# Designing a minibinder around an aspartate on a Dabb family protein

An aspartate sits on one helix of this Streptomyces Dabb family protein, a turn away from a glycine. The first offers a charged hydrogen-bond acceptor, the second a patch of exposed backbone. All structures and binding effects here were computed rather than observed.

Target sequence: MIIHTLVFSFSDAMSDAERNQFFVEMDDVILGSGLAEKIDHKPHLRLPDDDYAPVFVSSAIAEISCKDLPTLQKLTGYPELGKFRDKWQAKYPYKVIWVNHEKLTV

Starting 87-residue minibinder: GVSDIDAKIEAFEKNGKRWLRLKREYDGEDFEVSVYAAVYPSEDGSGPTVKLFLPADYAENPKIYEAFEKAKEALEEAAKKYLEENQ

Predicted starting complex, target first:
Amino acid sequence: MIIHTLVFSFSDAMSDAERNQFFVEMDDVILGSGLAEKIDHKPHLRLPDDDYAPVFVSSAIAEISCKDLPTLQKLTGYPELGKFRDKWQAKYPYKVIWVNHEKLTV
Amino acid sequence: GVSDIDAKIEAFEKNGKRWLRLKREYDGEDFEVSVYAAVYPSEDGSGPTVKLFLPADYAENPKIYEAFEKAKEALEEAAKKYLEENQ
Repeated sequence: MIIHTLVFSFSDAMSDAERNQFFVEMDDVILGSGLAEKIDHKPHLRLPDDDYAPVFVSSAIAEISCKDLPTLQKLTGYPELGKFRDKWQAKYPYKVIWVNHEKLTV
Repeated sequence: GVSDIDAKIEAFEKNGKRWLRLKREYDGEDFEVSVYAAVYPSEDGSGPTVKLFLPADYAENPKIYEAFEKAKEALEEAAKKYLEENQ
């Protein structure tokens, strides 16, 4: 089991309703591909200490679980995922960082 | 294998939708595909809808095509049963 963890930084212009729609569509694309075992995502939970973040505070986290690395590689090249990404980047440009890793708990 | 596990449908809730998954494994090959369906709530009062997803490489891989076609009826029936139970 390999996890692709993404951390999103959304534009302030992107409302909570639009962020929800983003993840609704992401679920459809990722699960619909048949390549992912699971996708989970949650918004950032605001704290007062966020005002002191040295770089920035992210908007949300997502985790995509795949059977193995070859399957994750295939998912990253899935054309419908590219279409989803291009649509939302054009509408609301966002930043994302990611890491591919094994499960954090055994 | 002698297992019928490839006919098993797993269900879960996500984003207000009921998701159904049928995992297909091919005997004698290291090949596995999941076929998903989702029951969407109605937005305009037209009633809930069921979407059957075409897995990656559906058009290009005969084994994925076959897995989808065999899963289709089972997933549609499971979605119908869910709707009848949650009217």

Initially, the binder's K17 formed a salt bridge with that aspartate, D28, and Y40 hydrogen-bonded to it. The binder's F53 lay against the target's D28 and G32, and Y36 against L31. Binder A56 made a backbone hydrogen bond with S33 and touched L35 and Y78, while D57 paired with the target's K74.

Mutations always refer to the binder. Each variant was built on and compared with the reference, the best design so far.

## K17F, K23R and F53N

Here's what these mutations did: they sharply lowered predicted affinity. No reliable pose emerged. F17 could not keep the salt bridge to the target's D28, and N53 put a small amide where a ring had covered D28 and G32. Either could have hurt.

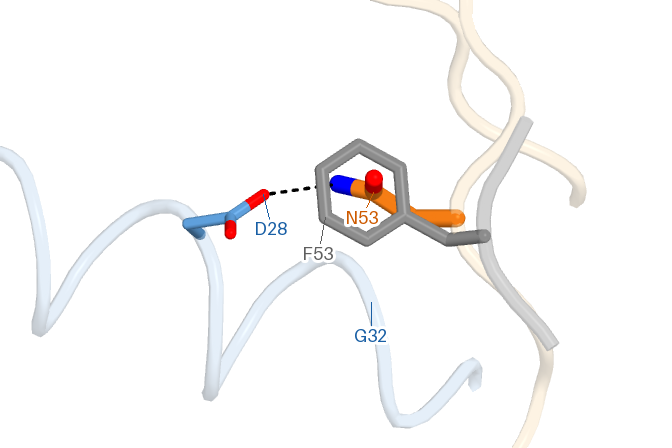
F53N beside the target's D28 and G32, with the old side chain gray, the new one orange and target residues blue. These views use one predicted model apiece and draw its polar contacts as dashes; the text counts only contacts that most of the models share.

## E32D, S34Q and F53R

Our model suggested that this trio severely hindered recognition. The binder's E32 and S34 had no steady contacts, so suspicion fell on replacing the flat, nonpolar F53 with a flexible cation. The complex was too uncertain to confirm that.

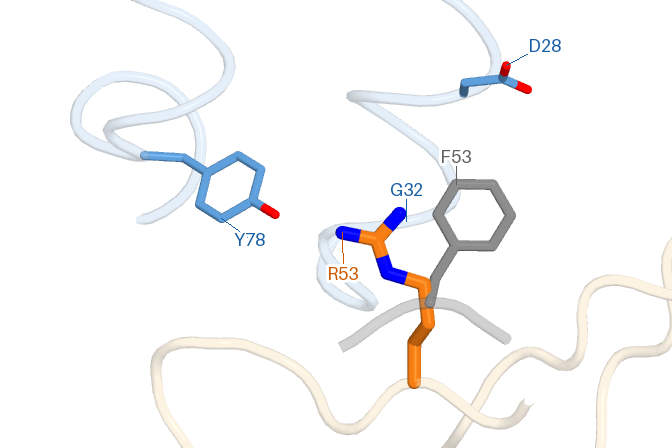
F53R with the target's D28, G32 and Y78.

## W19R, Y40K and P55N

Once the binder took on these mutations, its predicted engagement was badly impaired. Y40 had hydrogen-bonded to the target's D28, while W19 and P55 only grazed the surface. Two new cations near an aspartate might sound attractive, but no convincing pose formed.

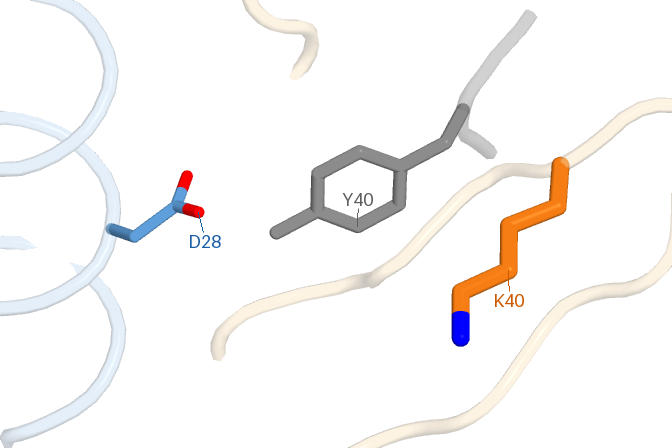
Y40K and the target's D28, with the designs superimposed.

## K14I, Y40K and A56I

This combination disfavored binding in the model and left the pose uncertain. Y40's hydroxyl was gone again, and branched isoleucine may have crowded the spot where A56 approached the target's S33, L35 and Y78.

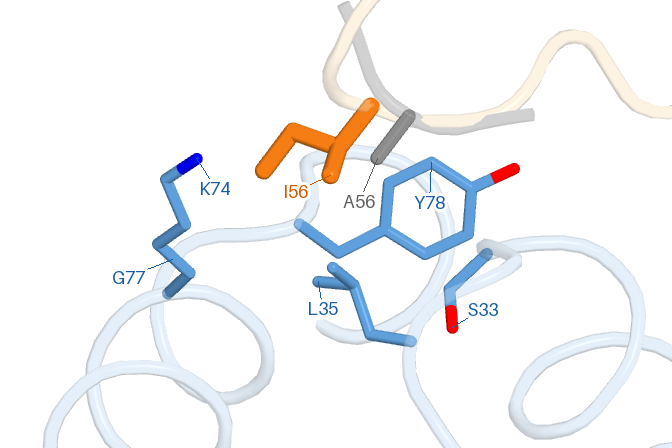
A56I among the target's S33, L35, K74, G77 and Y78.

## R21M, Y36T and F53Y

With these in place, the binder was predicted to underperform the reference. Threonine offered less reach than Y36 toward the target's L31, and Y53 added a hydroxyl to the ring covering G32. Without a dependable pose, both explanations remained guesses.

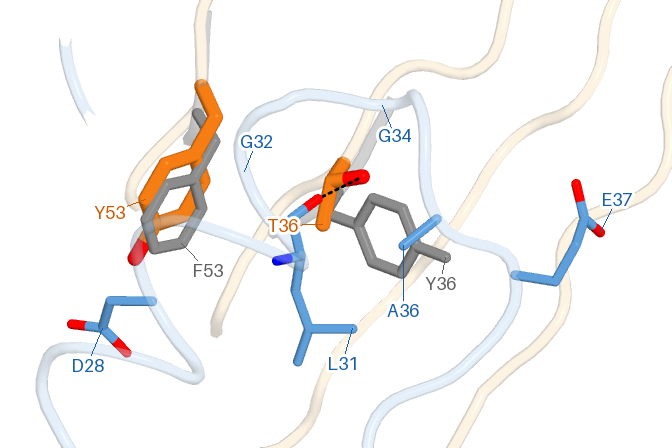
Y36T and F53Y near the target's D28, L31, G32, G34, A36 and E37.

## N15Q, R21L and K23P

These mutations cut predicted affinity steeply. None of the original residues held a steady target contact, yet the pose became unreliable. Proline removes a backbone hydrogen-bond donor, so K23P may have disrupted the binder's second strand.

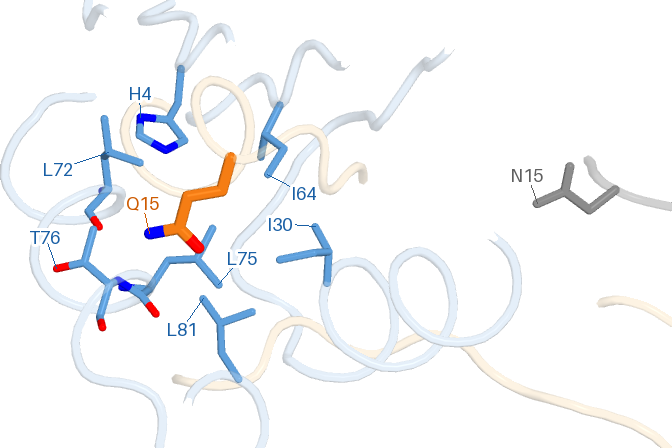
N15Q, with the designs superimposed, and target residues including H4, I30 and L72.

## A7V, Y58F and K70E

Our model suggested that this set enhanced recognition, and it became the reference. None of these positions steadily touched the target before or after, so the effect was presumably indirect. The pose shifted: the binder's K14 and N15 settled against the target's L31, and K14 hydrogen-bonded to the backbone of the target's A36.

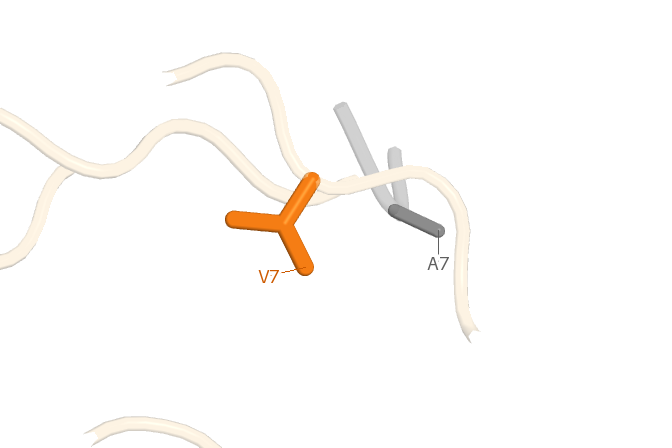
A7V, with the designs superimposed and no target residue close enough to draw.

## I5L, P55T and A56G

With this trio adopted, engagement was expected to weaken. G56 kept the backbone hydrogen bond to the target's S33 but lost alanine's packing on L35 and Y78. T55 now rested on S33, and binder A59 on Y78 and P79, apparently without compensating.

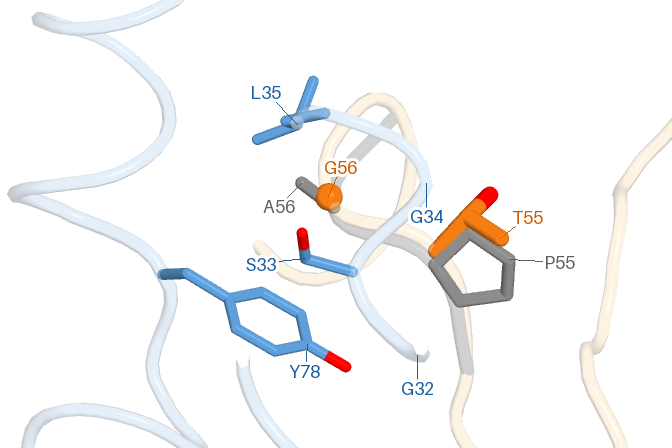
A56G and P55T beside the target's G32, S33, G34, L35 and Y78.

## W19K, A37P and F53Y

These changes strongly disfavored predicted binding, leaving no trustworthy pose. In the reference, W19 covered the target's D28, L31 and G32, and F53 covered D28, V29 and G32. Making both positions more polar plausibly spoiled that cover.

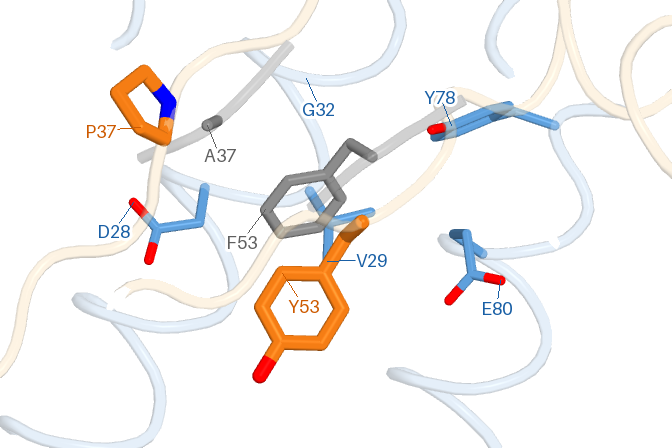
F53Y and A37P, with the designs superimposed, near the target's D28, V29, G32, Y78 and E80.

## K17R, F53M and A56G

Carrying these, the binder appeared in the model to fall far short of the reference. R17 kept the charge that had paired with the target's D28, and M53 stayed hydrophobic, yet the pose was unresolved. Losing both a rigid ring and A56's methyl may have cost too much packing.

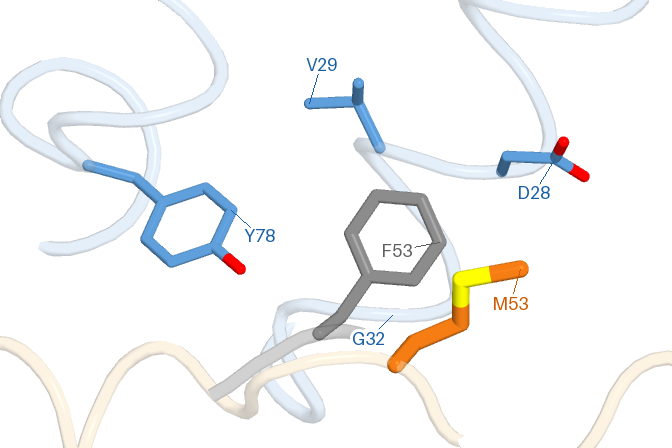
F53M with the target's D28, V29, G32 and Y78.

## R24F, A37P and E73D

Here's what this set did: it raised predicted affinity, and became the reference. No mutated position made a steady contact, but the binder's Y36 and A38 now packed on the target's D28, and Y40 on E25. The K14 and N15 contacts disappeared.

P37 may have reshaped the third strand, though its effect was not isolated, and it had also appeared in the much poorer variant with W19K and F53Y.

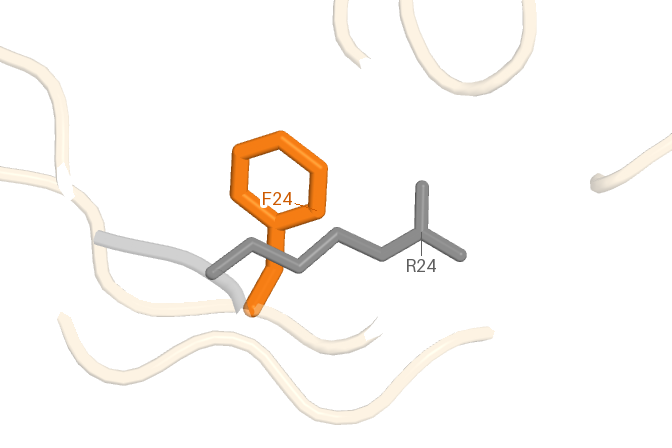
R24F, with the designs superimposed and no target residue near enough to show.

## Y36R, Y40R and P55L

Our model suggested that these mutations greatly hindered recognition, and it found no credible pose. Both tyrosines had hydrogen-bonded to the target's D28 while packing along its helix. Arginines complement that charge but probably could not reproduce the fit.

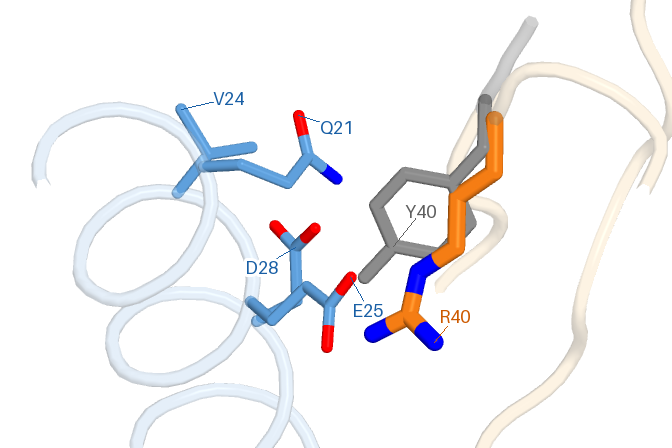
Y40R, with the designs superimposed, beside the target's Q21, V24, E25 and D28.

## Y40F, F53L and Y65A

When the binder took these on, predicted engagement was heavily impaired. L53 retained phenylalanine's partners, and Y65 had only brushed the target. F40, however, lost the hydrogen bond to the target's D28 and merely skimmed Q21 and E25, making the missing hydroxyl a likely contributor.

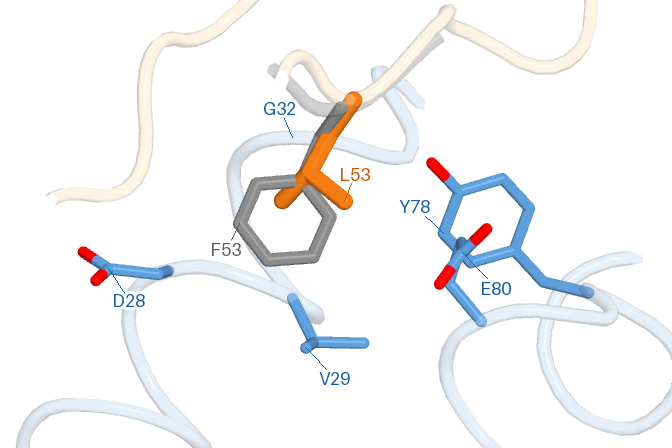
F53L among the target's D28, V29, G32, Y78 and E80.

## Y40R, F53A and D57N

These interface mutations disfavored computed binding. R40 did form a salt bridge with the target's D28. But A53 no longer reached D28, V29 or G32, N57 lost the pairing with K74, and the binder's K51 parted from E80. Those losses seemingly outweighed the new bridge.

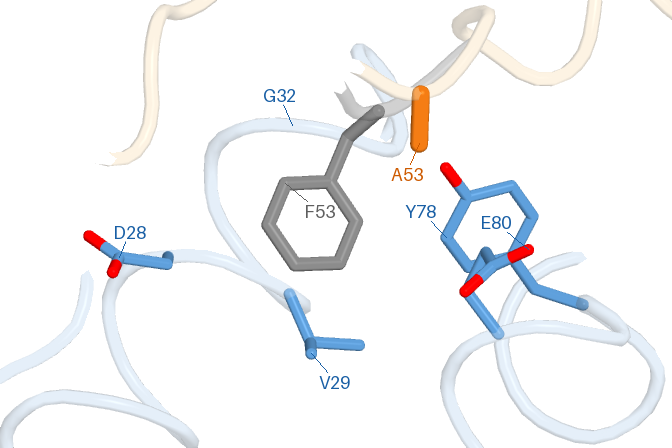
F53A with the target's D28, V29, G32, Y78 and E80.

## Y36R, A56H and K72Y

With these in place, the binder was predicted to trail the reference by a wide margin. R36 formed a salt bridge with the target's D28, and H56 kept alanine's contacts while adding K74. However, binder positions 36 and 19 both left G32, and the salt bridges from K72 and K51 to the target's E80 vanished, perhaps explaining the drop.

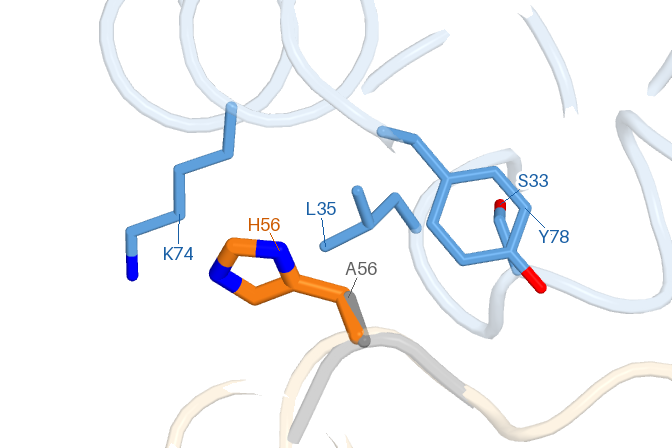
A56H beside the target's S33, L35, K74 and Y78.

## P55M, D57E and E60K

These mutations lowered predicted affinity. M55 touched the target as lightly as proline had. The likelier cost was electrostatic: D57 and E60 had both paired with the target's K74, and neither the longer E57 nor the positive K60 did. The binder's K51 also lost E80.

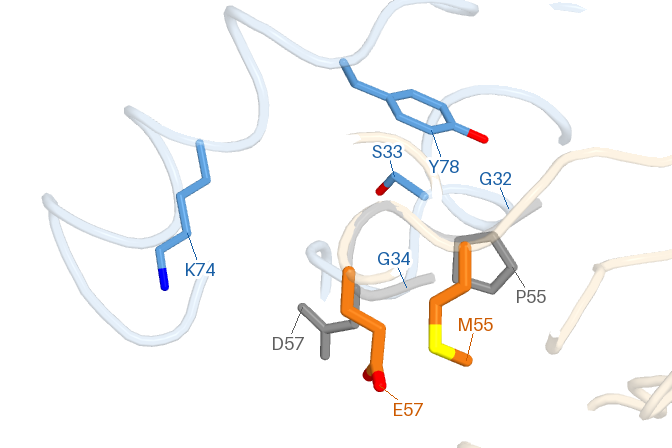
P55M and D57E near the target's G32, S33, G34, K74 and Y78.

## What this target wants

The best design carried A7V, R24F, A37P, Y58F, K70E and E73D. It was predicted to be far better than the start, with a confident interface, although none of those positions steadily contacted the target.

Final sequence: GVSDIDVKIEAFEKNGKRWLRLKFEYDGEDFEVSVYPAVYPSEDGSGPTVKLFLPADFAENPKIYEAFEEAKDALEEAAKKYLEENQ

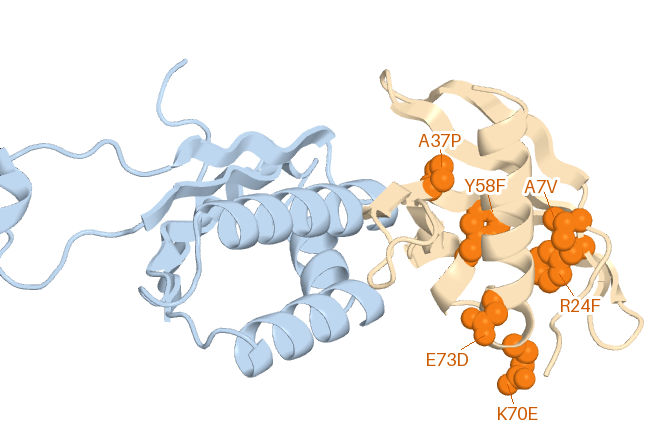
The final complex, with the target pale blue, the binder pale orange and side chains that differ from the start as orange spheres.

Mutations always came in groups, so each position's preference is an inference. Around the target's D28 and G32, the predictions favor aromatic cover: Y36 and Y40 hydrogen-bonding to D28, F53 lying across D28, V29, G32 and E80, and W19 on G32. They favor alanine at binder position 56, its backbone bonded to the target's S33 and its methyl against L35 and Y78. Charges fit best around this core, with the binder's D57 and E60 facing K74, and K51 and K72 facing E80.

The predictions argue against trading those tyrosines for cations, even when a salt bridge to D28 results. Every variant that replaced F53 or A56 also fared worse. They favor preserving these contacts and varying the supporting positions, with caution about proline in a strand.